Engineer: The target is an SCP2 domain-containing protein from Nonomuraea, possibly just one domain of it: MLSTFDSADSATSLFGSVFSALAEDRIFSDALRRSGTTLRFIHTNPECRFFISGDGVVTGGEVPEYATLTFTMSSDTAHALWSGQLSFPAGITSGKIRIFGKVSKVLEVMPVLTPVLFLYPKAAAEAGIPVPSN

The starting nanobody, numbered sequentially like the target, is: QVQLVESGGGLVQAGGSLRLSCAASGSTFRIDIVGWYRQAPGKQRDFLAVILSDSVIEYADSVKGRFTISRDNAKNTAYLQMNSLKVEDTAVYYCAALDGRNAAPLYWGQGTQVTVSS

The two are predicted to dock like this:
């Protein structure tokens, strides 16, 4: 099996930098605060974890055990998602992305995550991670 | 422009049933992730049900066991089957959906009235 990432540290750094940039967006952070929503992303192969709230991003061992919504996926799936190769609905339907928690919040959260689709390819390219053009 | 259109509302006696439909009109919008909500006069809009896939469905506690959300991909239509209706189910019912083929914004229907008489 081919893997996009060489180490958990590099994956954590890349995804963490992108989520931190998203959390600085006032439209995103205000939306989470207004709805009382927190997000947790749990990746495998390599393992890395992120917690996102209106107050910012927590990574690694300080990530809480629960959030309003938890998304689990492989790090390769996360790469495919944020590089535009896999949509959220397709990932969920295929089982590549699993969701736990208050599923009713999914419809309001997915639109505000859209900026990651622009942030991630640039950050990945700067980190030397292949991103398909176009 | 994409429009979601609800249908199937109307007047029904308590204990009765209605089936609401939500269809997309226009372009190539596909109903993949869809939710149903309702709003009674003077109240906030309440979540009822959401379907992310055939195996990932959530209901509000107030409608569990009485309402069933489903979708028909061939018809590009979502449904809300409402059984054992109560007077307190009286509201305008809305569907909301995301297009599974892109990161389009969340789209809402204009609503359909459901009135449950005692």
């Amino acid at each position: 099996m081919l893997s996009t990432f060489d180490s958990a540290d590099s994956a954590t750094s890349l995804f963490g930098s992108v989520f931190s940039a998203l959390a600085e967006d006032r439209i995103f952070s205000d939306a989470l605060r207004r709805s009382g929503t927190t997000l947790r992303f749990i990746h495998t192969n390599p393992e890395c974890r992120f917690f996102i709230s209106g107050d910012g991003v927590v990574t690694g061992g300080e990530v809480p055990e629960y959030a309003t919504l938890t998304f689990t996926m492989s790090s390769d799936t996360a790469h495919a998602l944020w590089s535009g190769q896999l949509s959220f609905p397709a990932g969920i339907t295929s089982g590549k992305i699993r969701i736990f928690g208050k599923v009713s919040k999914v419809l309001e959260v997915m639109p505000v995550l859209t900026p990651v689709l622009f942030l991630y390819p640039k950050a990945a390219a700067e980190a030397g991670i292949p991103v398909p053009s176009n | 422009q994409v429009q979601l259109v609800e249908s199937g509302g109307g007047l029904v006696q308590a204990g009765g049933s209605l089936r609401l439909s939500c269809a997309a009109s226009g372009s190539t919008f596909r109903i993949d992730i869809v939710g149903w909500y309702r709003q009674a006069p003077g109240k906030q809009r309440d979540f009822l049900a959401v379907i992310l896939s055939d195996s990932v469905i959530e209901y509000a506690d107030s409608v569990k066991g009485r309402f069933t959300i489903s979708r028909d991909n061939a018809k590009n239509t979502a449904y809300l089957q409402m059984n054992s209706l109560k007077v307190e189910d009286t509201a305008v019912y809305y569907c909301a959906a995301l297009d599974g083929r892109n990161a389009a914004p969340l789209y809402w229907g204009q609503g359909t009235q459901v009135t449950v008489s005692s």

How does it sit?

Analyst: It covers a largely hydrophobic, helical surface. Binder D32 and I33 in CDR1 meet target P89. In CDR2, V50, L52 and V56 gather around target V103, while E58 hydrogen-bonds to the backbone of target V103 and S104. From CDR3, L98 and L106 rest against target L107. All structures and outcomes here are computed predictions, not measurements.

Engineer: What does E58F+G100L do?

Analyst: The modelled interaction gets weaker. Binder F58 still touches target V103, but its ring cannot make glutamate's hydrogen bonds. Binder L100 trades a backbone bond to target S87 for contact with F88 and P89. The added nonpolar contact apparently doesn't repay the lost bonds.

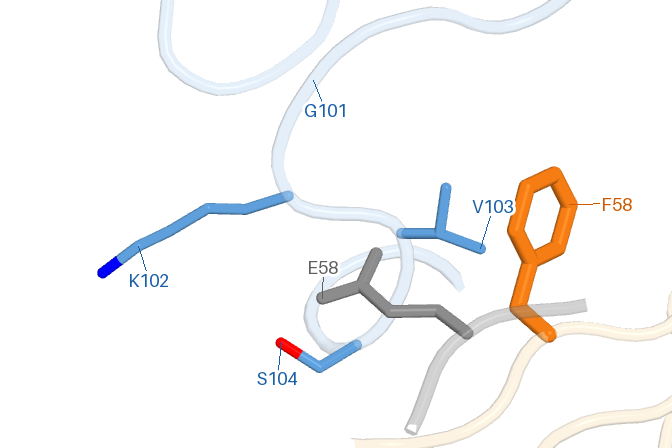
E58F beside target G101 to S104, with the old side chain gray, the new one orange and target residues blue. Only one of the repeated predictions is pictured each time, with dashes for its possible hydrogen bonds; only those that persist from model to model count as bonds in the text.

Engineer: And E58Q+L98P?

Analyst: This variant is far less likely to bind, by the model, and has no reliable placement. Glutamine removes the charge facing the target backbone, while proline may distort CDR3 where leucine met target L107 and M110. Either could be responsible.

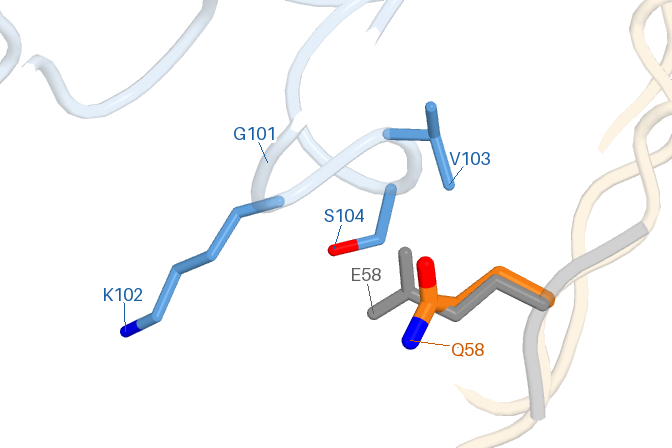
E58Q near target K102, V103 and S104.

Engineer: What about I31L+A104Y?

Analyst: Predicted affinity increases greatly, making this the current lead. Binder A104 had no stable contact, whereas tyrosine reaches target M110, L113, T114 and L117. A large ring covering that hydrophobic patch is the likely reason, since binder position 31 stays off the interface, though the changes aren't separated.

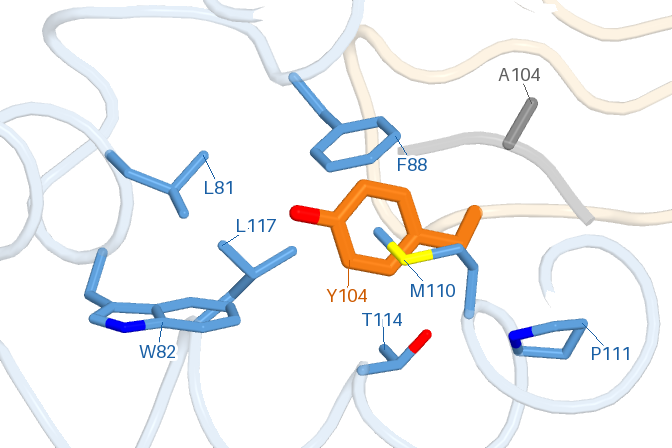
A104Y among target F88, M110, T114 and L117.

Engineer: Building on that, D54E+G100A+P105K?

Analyst: The modelled interaction gets stronger, and all three changes carry forward. Binder A100 settles against target P89, which glycine only grazed, and binder Y104 adds contact with target F88. Binder positions 54 and 105 make no lasting contact, so any contribution from them is unexplained.

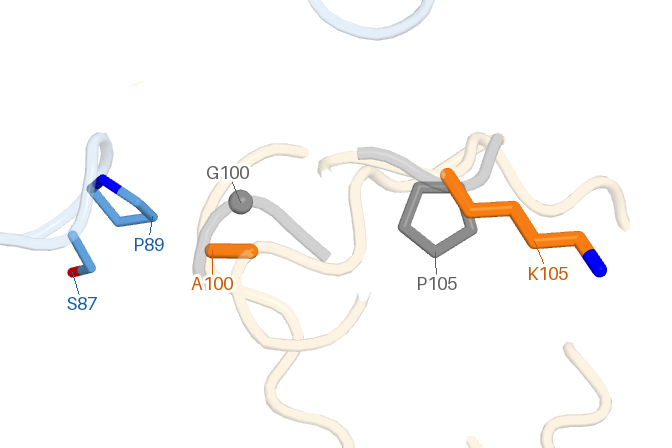
G100A and P105K, with target S87 and P89.

Engineer: How does D32L+L98I+Y104R fare?

Analyst: It is expected to hurt badly. In the current lead, binder Y104 hydrogen-bonds to the backbone of target F88 and lies against F88, M110 and L117. Arginine moves to target T114 and F118 instead, and its charge probably suits this greasy area poorly. Binder I98 loses target P111, while L32 keeps target P89.

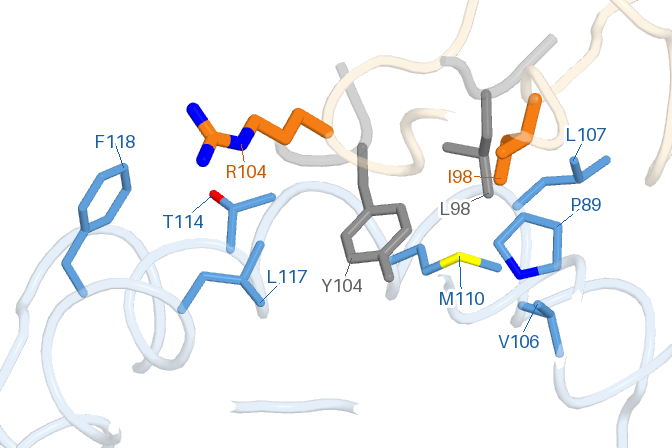
Y104R and L98I near target L107, M110, T114 and F118.

Engineer: What happens with D32V+Y104V?

Analyst: Predicted affinity decreases sharply. Binder V32 keeps target P89, and V104 touches target M110, T114 and L117, but the contact and bond with target F88 disappear. Hydrophobicity without tyrosine's reach seems insufficient.

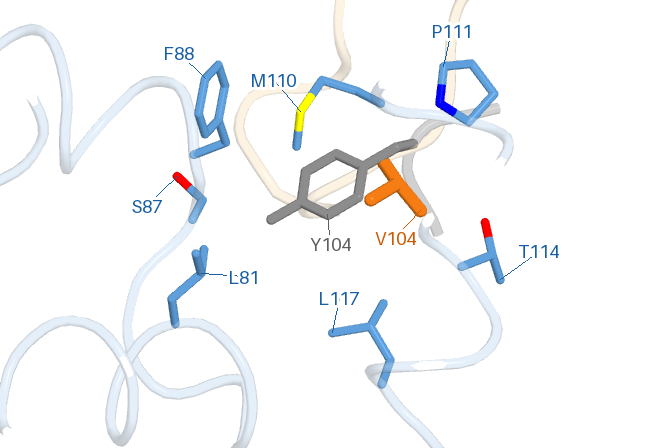
Y104V with target F88, M110, T114 and L117.

Engineer: And V56I+Y104A?

Analyst: The modelled interaction gets much weaker. Binder I56 meets target V103 just as valine did, but A104 merely brushes target P111 and T114. Vacating the ring's space is the more plausible cost.

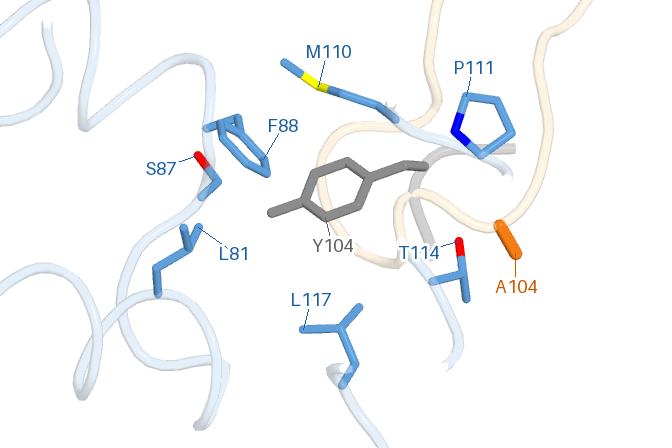
Y104A with target F88, M110, P111 and T114.

Engineer: What does G35R+E58R+A103G give?

Analyst: Binding becomes far less likely, by the model, with no dependable pose. Binder R58 reverses the charge beside target K102, R35 adds bulk near target L107, and G103 removes a methyl that lay against target T114. These are possible causes only.

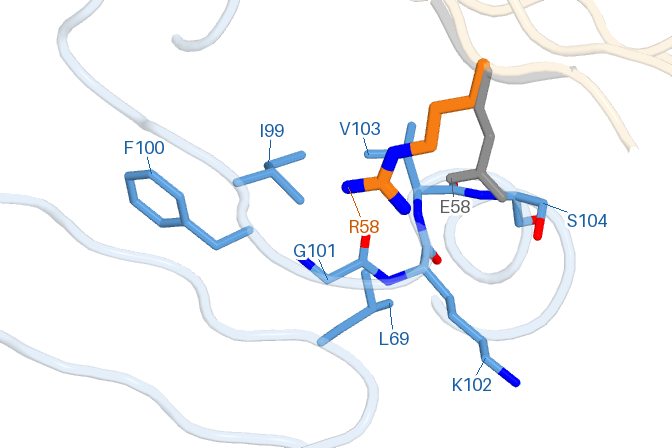
E58R near target K102, V103 and S104, with the variant laid onto the earlier design's pose.

Engineer: How about I33L+L52I?

Analyst: These swaps are expected to hurt. Binder L33 keeps target F88 and P89, and I52 adds target I92 to V103 and V106. Elsewhere, binder E58 loses target K102 and binder A103 loses its backbone bond to target T114. Altered branching may shift the fit, but the local contacts don't explain the decline.

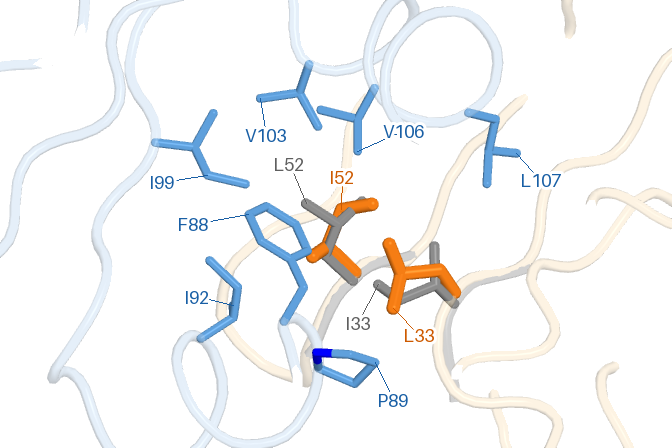
L52I and I33L among target F88, P89, I92, V103 and V106.

Engineer: And A103T+Y104H?

Analyst: Predicted affinity decreases steeply. Binder T103 leaves target T114 for P89, giving up its backbone bond. Binder H104 touches only target T114, suggesting that a smaller, more polar ring cannot cover tyrosine's patch.

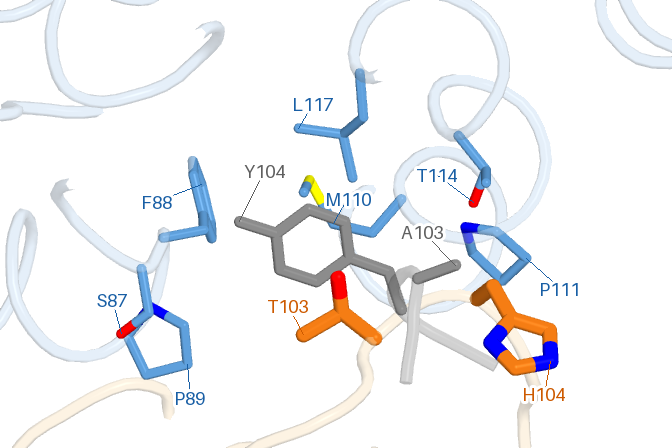
Y104H and A103T near target F88, P89, M110 and T114.

Engineer: What of A100G+Y104A?

Analyst: The modelled interaction gets weaker. Binder G100 exchanges contact with target P89 for a backbone bond to S87, but A104 again hardly reaches the target. The missing ring probably outweighs that bond.

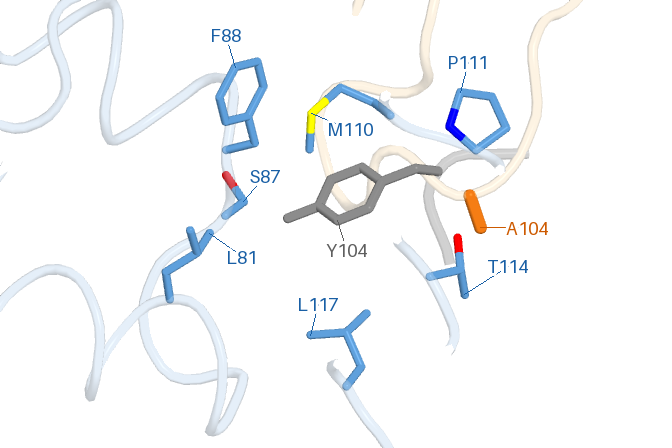
Y104A near target S87, F88, P111 and T114.

Engineer: How does D32Y+Y104F+L106Y do?

Analyst: It is much less likely to bind, by the model. Binder F104 keeps target M110 and L117 and makes a backbone bond to T114, but loses the contact and bond with F88. Binder Y32 adds target F88, and Y106 shifts from target L107 to P111. The missing hydroxyl may matter, though two bulkier residues arrive with that loss.

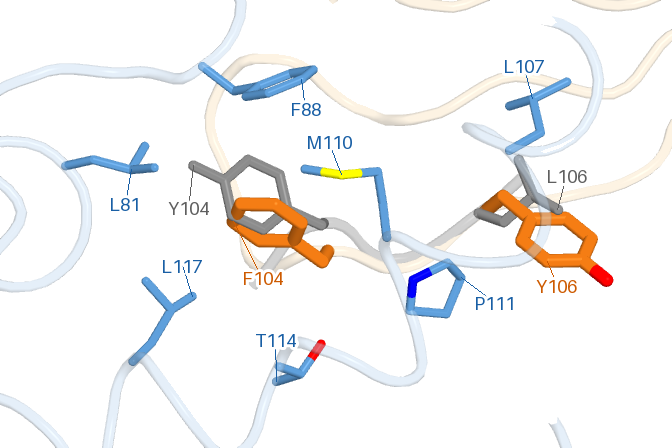
Y104F and L106Y with target F88, L107, M110, P111 and L117.

Engineer: And A100G+A103L?

Analyst: Predicted affinity increases, and this becomes the current lead. Binder L103 keeps the backbone bond to target T114 and extends to F118, plausibly covering more hydrophobic surface. Binder G100 bonds backbone to backbone with target F88, R101 gains target S87, and Y104 trades target F88 for W82. The two changes can't be credited separately.

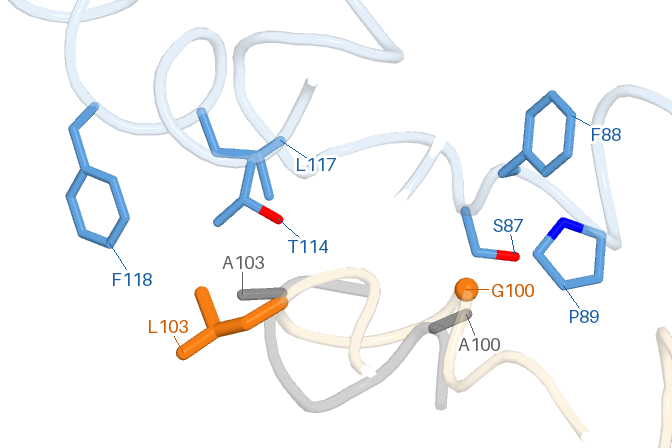
A103L and A100G near target F88, T114 and F118.

Engineer: From there, L98I+R101V+Y104Q?

Analyst: The modelled interaction weakens greatly. Polar binder Q104 gives up target W82, M110 and L117, and the shorter V101 loses its hold on target S87 and P89. Binder I98 adds target L107, seemingly too little compensation.

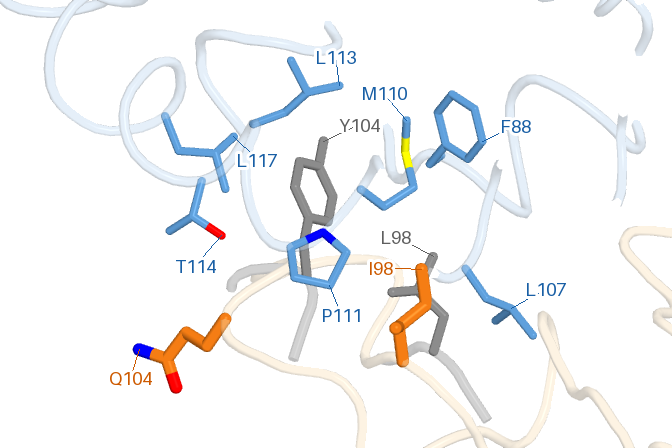
Y104Q and L98I near target L107, M110, P111 and L117.

Engineer: What about I33Y+V34M?

Analyst: They are expected to hurt considerably. Binder Y33 keeps target P89 but swaps F88 for V106 and L107, while M34 stays peripheral. Binder G100 loses its bond to target F88, and E58 its bond to target S104, so the larger ring may push neighbouring loops out of place.

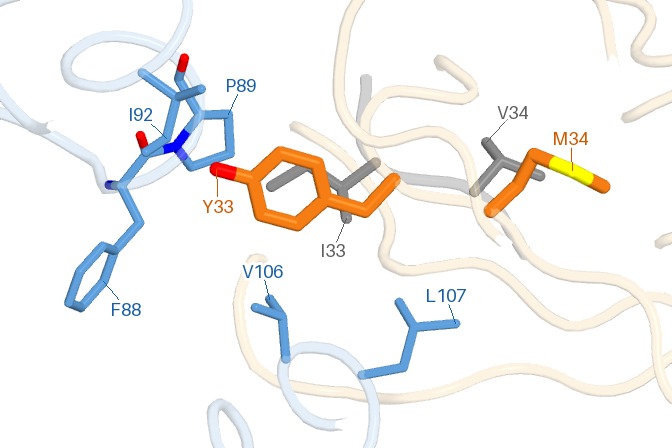
I33Y and V34M among target F88, P89, V106 and L107.

Engineer: And S53Y+Y104M?

Analyst: Predicted affinity decreases markedly. Binder Y53 gains target T93, but M104 touches only target T114 and L117, losing W82 and M110. Binder G100 also loses its bond to target F88. A flexible chain seems a poor substitute for the flat ring.

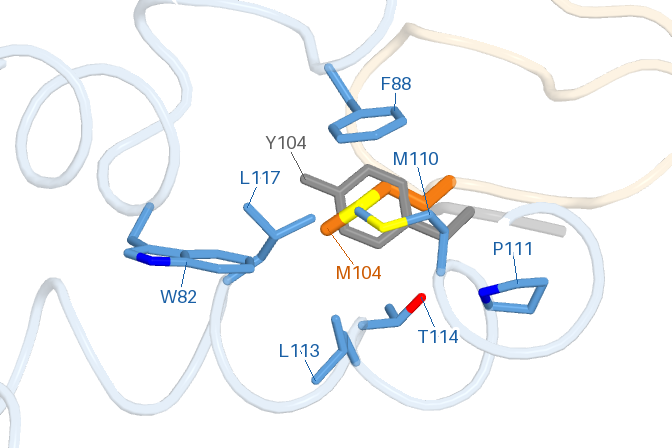
Y104M with target W82, M110, T114 and L117.

Engineer: What does S53A+L103V+Y104H do?

Analyst: It is less likely to bind, by the model. Binder A53 gains target P89 and I92, but V103 leaves target T114 and F118 for M110, and H104 reaches only target T114. The reduced CDR3 coverage probably dominates.

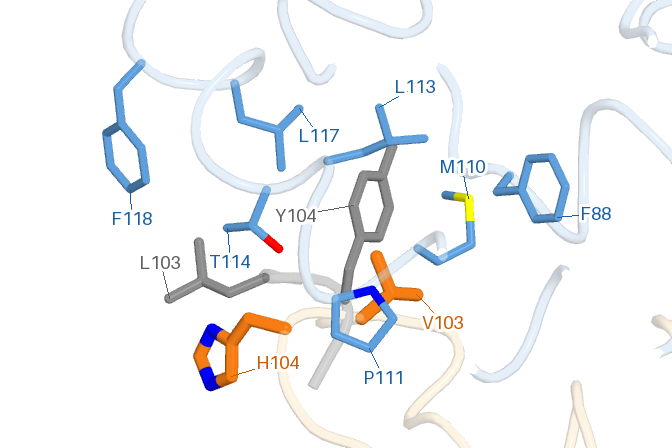
Y104H and L103V near target M110, T114, L117 and F118.

Engineer: Which design comes out best overall?

Analyst: The one carrying I31L+D54E+A103L+A104Y+P105K, with position 100 back at glycine. Its interface is confidently modelled, and its predicted binding is far stronger than the start's: QVQLVESGGGLVQAGGSLRLSCAASGSTFRLDIVGWYRQAPGKQRDFLAVILSESVIEYADSVKGRFTISRDNAKNTAYLQMNSLKVEDTAVYYCAALDGRNLYKLYWGQGTQVTVSS

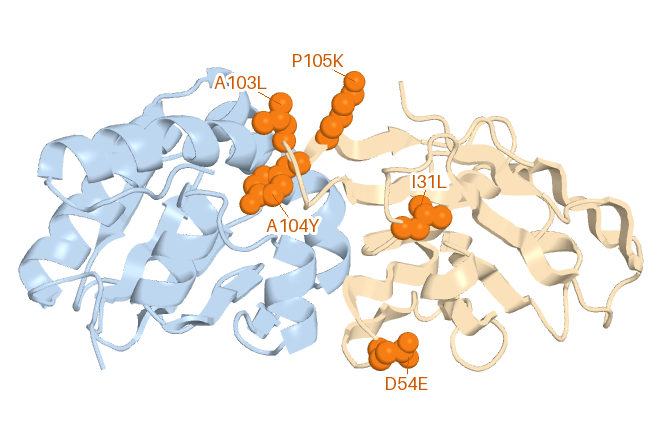
The final complex, target pale blue and binder pale orange, with side chains that differ from the start as orange spheres.

Engineer: So what does this target want from a binder?

Analyst: The predictions favor hydrophobic coverage held by a few hydrogen bonds. Binder Y104 belongs against target W82, M110 and L117, with L103 reaching target T114 and F118. A small residue at binder 100, glycine or alanine, suits the approach to target F88 and P89. Binder E58 supplies hydrogen bonds at target V103 and S104. Around these, the model favors aliphatic binder residues: I33 at target F88 and P89, V50, L52 and V56 at target V103, L98 at target M110, and L106 at target L107.

The predictions argue against replacing binder Y104, even with another ring, giving up E58, or putting bulk at binder 33 and 35 or proline at 98. Every variant combines changes, so the recurring patterns at binder 104 and 58 deserve more trust than any single result.